Mutations in a minibinder against Csm2

The target is the archaeal CRISPR system Cms protein Csm2.

Target sequence: MGRWRLLRRRRGVPSSEEDTLNEEDVKLIMNPSRENWSKWNNLAEEVAKKFKKVKTHQLRKVYSEVEIVRRLAKENSIDEALKRIAMIRARLAHSAGRMKDIRKFYEAIRVMTDKILDNTYSKKEHLENFCSFMEAVVAYHKYYSETGGR

Starting binder sequence: EEVSLAEVAYDGGAEEAERFAEQIRRLKEEGSPRALERLEDYRERIENWLAFYRGMPDRGAMEGAIRILEYLLRVVD

Predicted structure:
């Protein structure tokens, strides 16, 4: 468990002008393994740093729904989990309209959930990995939003 | 009315932590196979949250959340 080193392996510093998550990022998110755990953790940290200005109440909307999705996936209620993910997207779209940082955060969530809802990554393990990734993002977000990244 | 673990781990206070602890205790009292599976999932997640927070460069900033999570882990046990 604790043999990972949380070293940054990404080339260069993330740019605020880059698109959110690409297809390789989503594949990594949904399919973590021993060989890519470090990259998976680094990606969660990078997402959290990029969106550290997202307000607590906006983040809460996401992680409270992710909790429900996780429980449904554990219970093998996959159709209900997918329906819940579709509701997350709708609610974030309503919330995001005016704030650039929230819009970009919503776009990152949308990229991941698109691949779930189009059935590329709609299996139980994919949903559980998505939820674990979002939990890692939330953990790193608390740190960066409270400390600025010291 | 169920309190989520992520909510407590992120910005919960003592009152939310205690409400979540009551949820854990009810699962322990129930003791069904499903309740035990949920408890094991909670244990794993609490340990993951602790690992994240303890690994931060400024863990002092995370100290309050760490204490809450350590309490909840004792309740699961």
């Amino acid at each position: 468990m604790g043999r990972w080193r949380l070293l940054r392996r990404r080339r260069g510093v993330p740019s605020s002008e880059e698109d959110t998550l690409n297809e390789e990022d989503v594949k990594l998110i949904m399919n973590p393994s021993r060989e890519n755990w470090s990259k998976w953790n680094n990606l969660a940290e990078e997402v959290a740093k990029k969106f550290k200005k997202v307000k607590t109440h906006q983040l809460r909307k996401v992680y409270s729904e992710v909790e429900i999705v996780r429980r449904l996936a554990k219970e093998n209620s996959i159709d209900e989990a997918l329906k819940r993910i579709a509701m997350i997207r709708a609610r974030l779209a309503h919330s995001a309209g005016r704030m650039k940082d929230i819009r970009k955060f919503y776009e990152a969530i949308r990229v991941m959930t698109d691949k779930i809802l189009d059935n590329t990554y709609s299996k139980k393990e994919h949903l559980e990995n998505f939820c674990s990734f979002m939990e890692a993002v939330v953990a790193y977000h608390k740190y960066y939003s409270e400390t600025g990244g010291r | 009315e169920e309190v989520s673990l992520a909510e407590v781990a992120y910005d919960g206070g003592a009152e939310e932590a205690e409400r979540f602890a009551e949820q854990i205790r009810r699962l322990k009292e129930e003791g069904s196979p499903r309740a035990l599976e949920r408890l094991e999932d909670y244990r794993e997640r609490i340990e993951n949250w602790l690992a994240f927070y303890r690994g931060m460069p400024d863990r002092g900033a995370m100290e309050g959340a760490i204490r809450i999570l350590e309490y909840l882990l004792r309740v699961v046990d």

Every structure and binding outcome described here comes from computation, and none has been measured.

Candidate 1. Together, A6G and Y10F in helix 1 are predicted to destabilize the complex greatly. In the parent sequence, Ala6 rests against target Tyr63, while Tyr10 lies among target Thr56, Leu59, Tyr63, Val138, His141 and Lys142 and hydrogen bonds to the last two. The candidate has no reliable modelled pose. Glycine can loosen a helix and phenylalanine lacks a polar side-chain group, so either mutation could contribute.

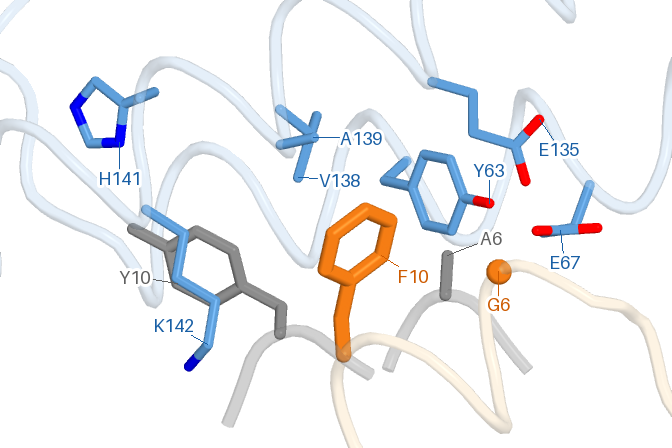
Y10F and A6G near target Tyr63, Val138, His141 and Lys142, with old side chains gray, new ones orange and target residues blue. These views use one predicted model apiece and draw its polar contacts as dashes; the description keeps to bonds found in a majority of the models.

Candidate 2. A61M, in helix 4, is predicted to cause a large loss of complex stability. Ala61 only grazes target Glu146 and Thr147, whereas methionine lies against Thr147. Elsewhere, binder Asp58 loses its backbone hydrogen bond to target Tyr143, and binder Asp41 its salt bridge to target Arg70. The longer side chain may shift the binder at the expense of these polar contacts.

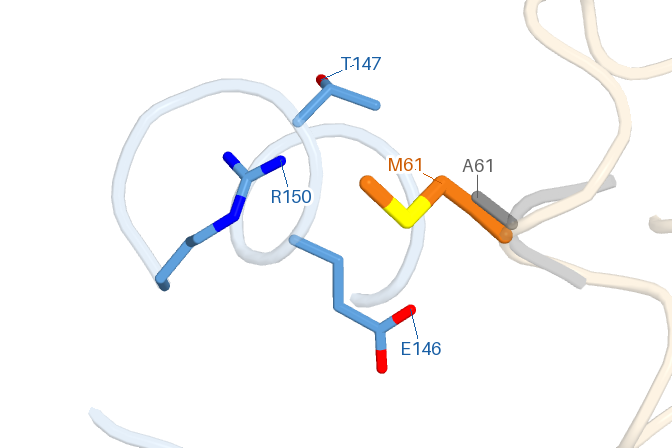
A61M beside target Glu146, Thr147 and Arg150.

Candidate 3. The pair D11E and D58A is predicted to destabilize the complex. In helix 1, Glu11 keeps the salt bridge to target Arg60 and adds contacts with target Thr56, His57 and Tyr63. In the loop before helix 4, Ala58 gives up aspartate's salt bridge to target Arg150, along with its packing and backbone hydrogen bond to target Tyr143. Binder Asp41 again loses target Arg70. The losses plausibly outweigh the gains, although neither mutation is tested alone.

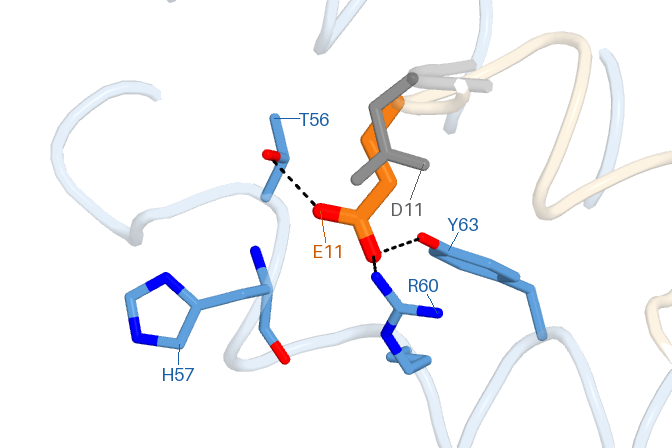
D11E with target Thr56, His57, Arg60 and Tyr63.

Candidate 4. With N48D in helix 3, the complex is predicted to be less stable. Neither asparagine nor aspartate makes a lasting contact with the target. The salt bridge from binder Asp41 to target Arg70 disappears, but the contacts do not show how the added negative charge would cause this.

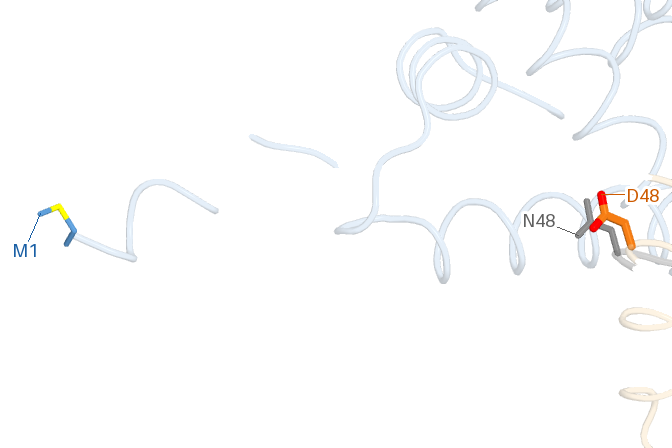
N48D, shown with target Met1.

Candidate 5. R45V, also in helix 3, is predicted to destabilize the complex severely. Arg45 forms salt bridges with target Glu67 and Glu135 and lies against target Arg70 despite their like charges. Valine, short and uncharged, only brushes Glu135. Binder Ser4 gains contact with target Ser64, while binder Asp41 loses target Arg70. The two glutamates probably need a long, positively charged partner.

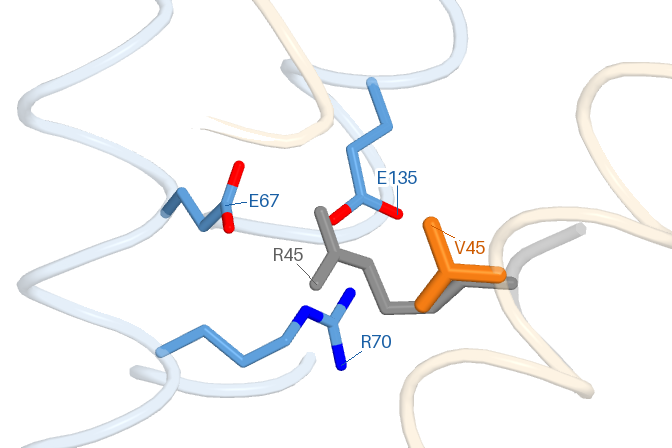
R45V among target Glu67, Arg70 and Glu135.

Candidate 6. For A65K in helix 4, the prediction is a strongly destabilized complex. Both alanine and lysine make only marginal contact with target Lys142. Binder Met62 trades its packing on Lys142 for target Glu146, and binder Tyr10 stops packing on target His141. A second positive charge near Lys142 may disturb the surrounding side chains.

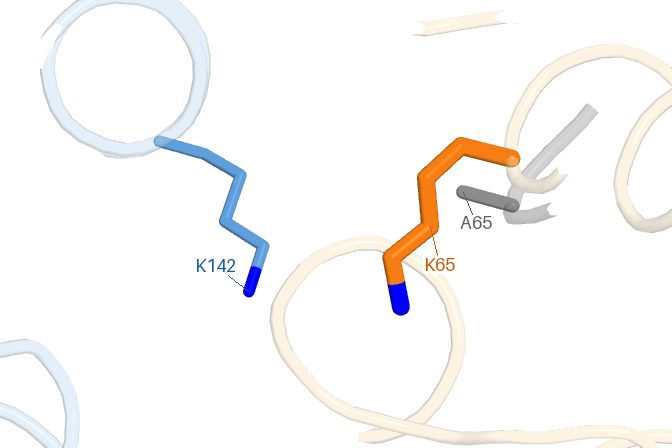
A65K next to target Lys142.

Candidate 7. Y10H, in helix 1, is predicted to leave stability about unchanged. Histidine preserves the hydrogen bond to target His141 and the backbone hydrogen bond to target Lys142, but the smaller ring no longer packs on target Leu59 or His141. Binder Asp11 and Ala65 settle against target Thr56 and Lys142, respectively, while binder Asp58 loses its hydrogen bond to target Tyr143. These changes appear to balance, and the parent sequence is retained.

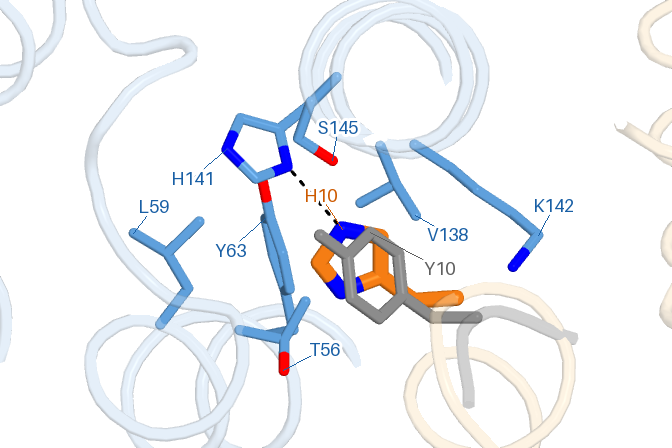
Y10H amid target Thr56, Leu59, Tyr63, Val138, His141 and Lys142.

Candidate 8. W49F, in helix 3, is predicted to stabilize the complex. Tryptophan covers target Glu135, Val138 and Ala139, and phenylalanine keeps the first and last of these contacts. Binder Asp11 gains a hydrogen bond to target Thr56, while binder Ala6 leaves target Tyr63. The smaller hydrophobic ring may fit more easily against the target helix, though the contacts alone do not establish this. This candidate becomes the parent sequence.

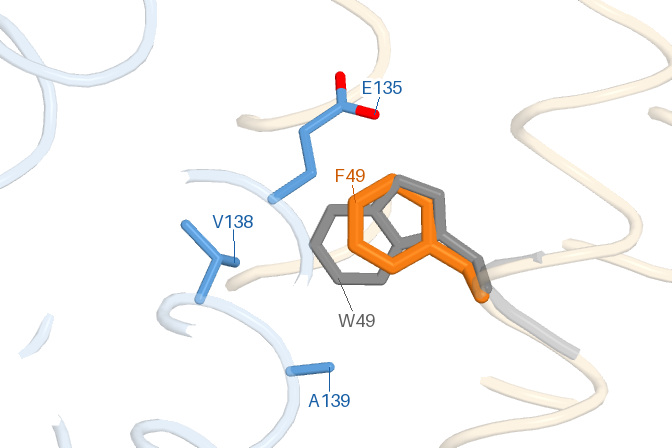
W49F against target Glu135, Val138 and Ala139.

Candidate 9. F49N, at the same position, is predicted to destabilize the complex sharply. Phe49 lies on target Glu135 and Ala139, but with asparagine the binder cannot be placed with confidence. Since both tryptophan and phenylalanine support a modelled complex, this patch probably needs a broad nonpolar surface that a small amide cannot supply.

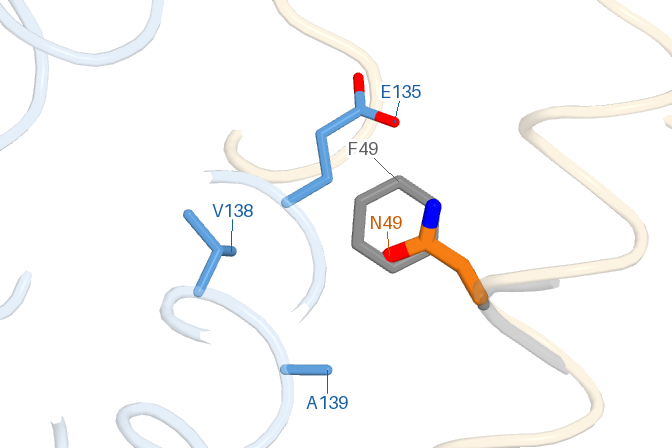
F49N, laid onto the pose of the parent sequence, with target Glu135, Val138 and Ala139.

Candidate 10. Y10H, now made alongside Phe49, is predicted to stabilize the complex. Histidine packs less widely than tyrosine, on target Tyr63, Val138 and Lys142, but keeps the hydrogen bonds to His141 and Lys142 and adds one to Tyr63. Binder Ala6 regains target Tyr63, binder Tyr42 hydrogen bonds to target Glu67, and binder Asp58 packs on target Arg150. The same mutation is neutral in candidate 7, so its benefit appears to depend on position 49, whose side chain faces the same target helix. His10 joins the parent sequence.

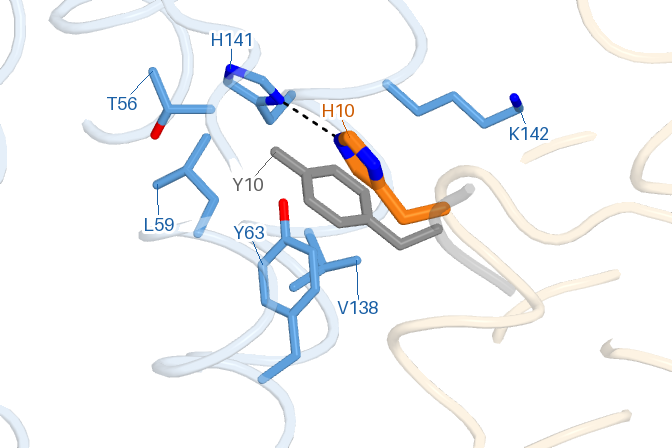
Y10H with target Thr56, Leu59, Tyr63, Val138, His141 and Lys142.

Candidate 11. E7W and M56Y together have little predicted effect on stability. In helix 1, Trp7 extends glutamate's packing on target Arg60 to Thr56 and Leu59. In the loop after helix 3, Tyr56 keeps methionine's contact with target Tyr143 but not Tyr140. Binder Glu1 gains a salt bridge to target Arg60, while binder His10 loses contact with target Tyr63. The added bulk seems to redistribute contacts without net benefit, and neither mutation is kept.

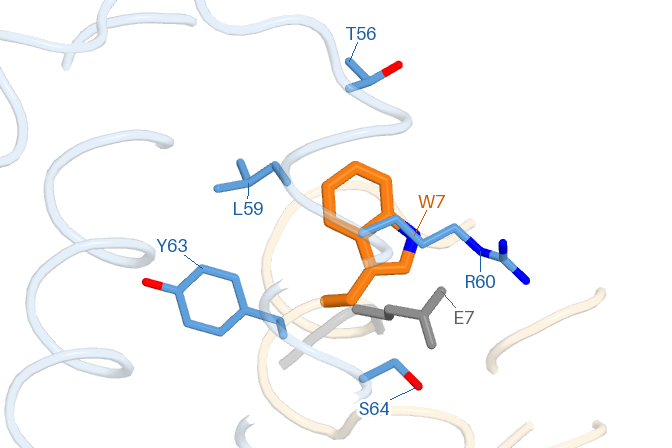
E7W near target Thr56, Leu59, Arg60, Tyr63 and Ser64.

Candidate 12. D41F, in helix 3, is predicted to destabilize the complex substantially. Asp41 forms salt bridges with target Arg70 and Lys74. Phenylalanine packs on target Glu67, Arg70 and Arg71 but offers no charge, and binder Tyr42 and Arg45 lose their polar bonds to Glu67. New contacts, including a salt bridge from binder Glu44 to target Lys74, apparently cannot compensate for the disrupted network.

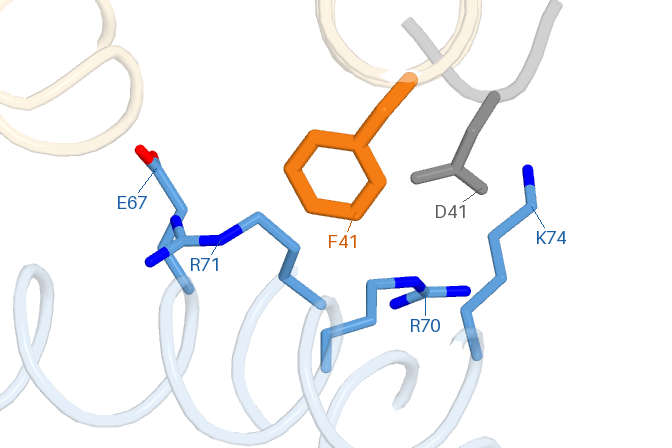
D41F among target Glu67, Arg70, Arg71 and Lys74.

Candidate 13. Combining A6F with M56W is predicted to make the complex far less stable. In helix 1, Phe6 extends alanine's contacts with target Tyr63 and Val138 to Val66, Glu67 and Glu135. In the loop, Trp56 keeps target Tyr143 but exchanges Tyr140 for Arg8, and binder Glu44 and Asn48 also engage the target's N-terminal segment. Binder His10 and Tyr42 lose their hydrogen bonds to target Tyr63 and Glu67, respectively. Crowding at position 6 is a plausible cause, but M56W may contribute.

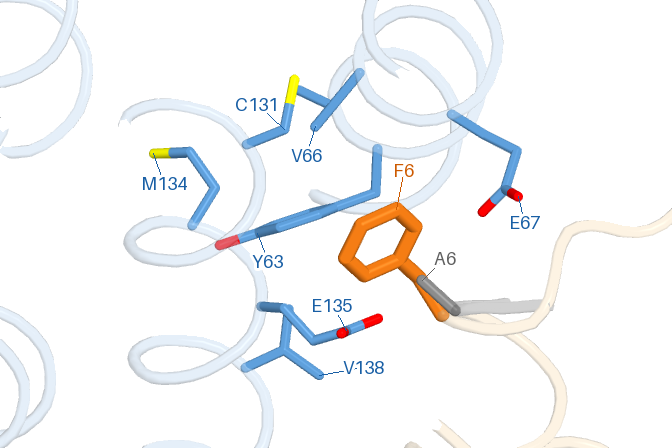
A6F with target Tyr63, Val66, Glu67, Glu135 and Val138.

Candidate 14. A large destabilization is predicted for E16F with Y53Q. In helix 2, Phe16 reaches target Arg60, where glutamate has no persistent contact. In helix 3, Gln53 scarcely reaches target Ala139 and Lys142, both of which tyrosine packs against. Binder His10 also separates from target Tyr63. Loss of the aromatic ring at position 53 is a likely explanation, although the two effects cannot be separated.

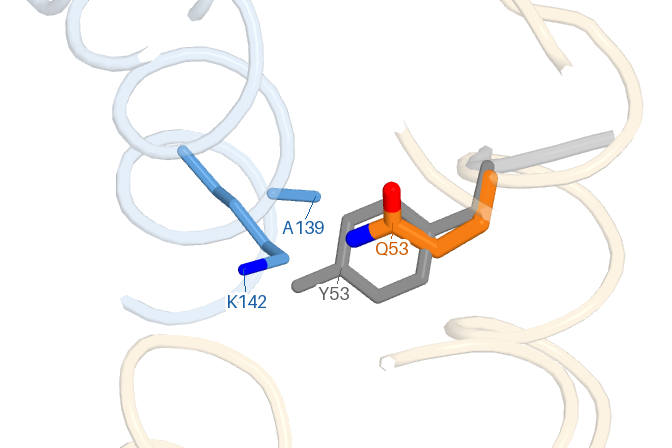
Y53Q beside target Ala139 and Lys142.

Candidate 15. D11E with A65V is predicted neither to stabilize nor to destabilize the complex appreciably. In helix 1, Glu11 retains the salt bridge to target Arg60 and adds hydrogen bonds to target Thr56 and the His57 backbone. In helix 4, valine rests on target Lys142 as alanine does. Binder His10 gains packing on target His141 but loses its hydrogen bond to Tyr63. The tolerance of Glu11 here points toward D58A as the liability in candidate 3, though the backgrounds differ. The parent sequence stands.

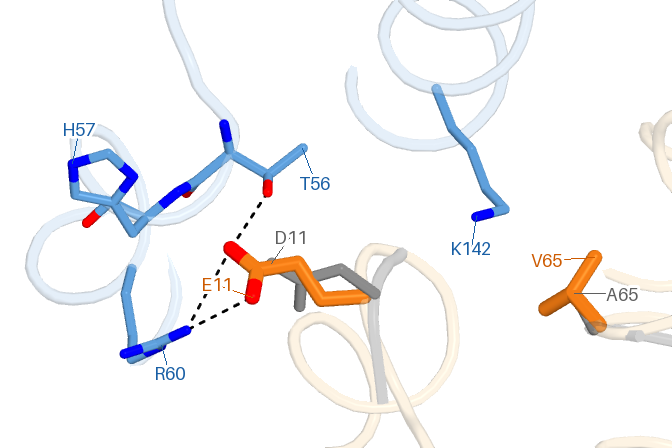
D11E and A65V with target Thr56, His57, Arg60 and Lys142.

Candidate 16. S4A and F52Y are jointly predicted to stabilize the complex. In the N-terminal loop, Ala4 keeps serine's contact with target Glu67 and adds Tyr63. In helix 3, Tyr52 preserves the ring's packing on target Ala136, Ala139 and Tyr140, and also touches and hydrogen bonds to target Asn41, presumably through its hydroxyl. Binder Asp58 stops packing on target Arg150. Either mutation could account for the gain, and both are kept.

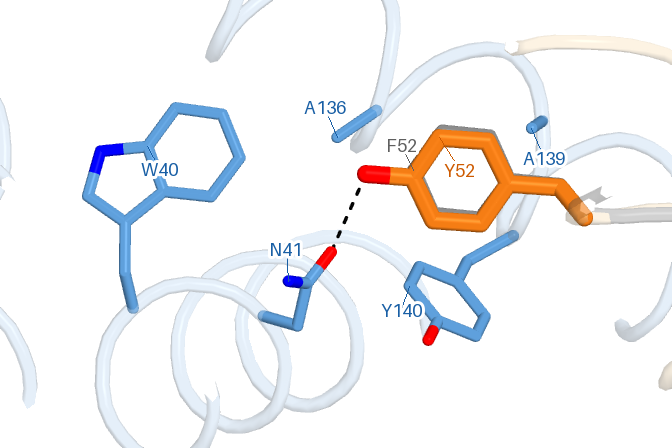
F52Y with target Trp40, Asn41, Ala136, Ala139 and Tyr140.

Candidate 16 is the best design overall. It carries S4A, Y10H, W49F and F52Y, and is predicted to form a much more stable complex than the starting binder, with a confidently modelled interface.

Final binder sequence: EEVALAEVAHDGGAEEAERFAEQIRRLKEEGSPRALERLEDYRERIENFLAYYRGMPDRGAMEGAIRILEYLLRVVD

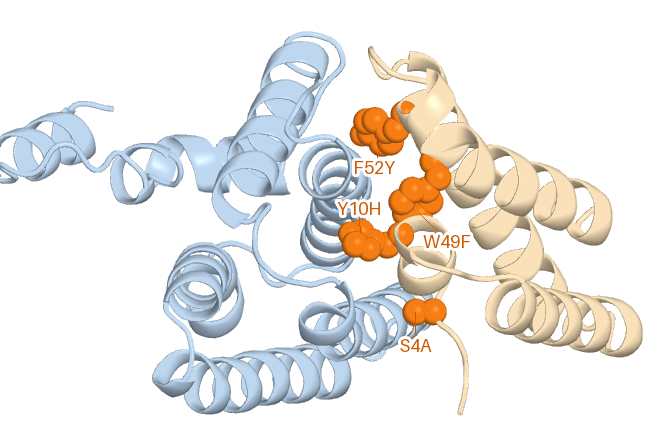
The whole final complex, with the target pale blue, the binder pale orange and side chains that differ from the start as orange spheres.

Against Csm2, the predictions favor aromatic side chains at binder positions 49, 52 and 53, covering the target helix from Glu135 to Lys142. Phenylalanine is preferred to tryptophan at 49, and tyrosine at 52 can reach target Asn41. Position 10 suits a ring that can hydrogen bond, with histidine favored when Phe49 is present. Charge pairing appears to secure the neighboring surface, where binder Asp41 meets target Arg70 and Lys74, binder Arg45 meets target Glu67 and Glu135, and an acidic residue at binder position 11 meets target Arg60. More tentatively, the predictions favor keeping alanine at 4 and 6, near target Tyr63, and aspartate at 58, beside target Tyr143.

They disfavor hydrophobic replacements at binder positions 41 and 45, asparagine at 49, aspartate at 48, methionine at 61 and lysine at 65. Larger side chains often add contacts in these models without improving predicted stability, particularly when existing hydrogen bonds or salt bridges are lost.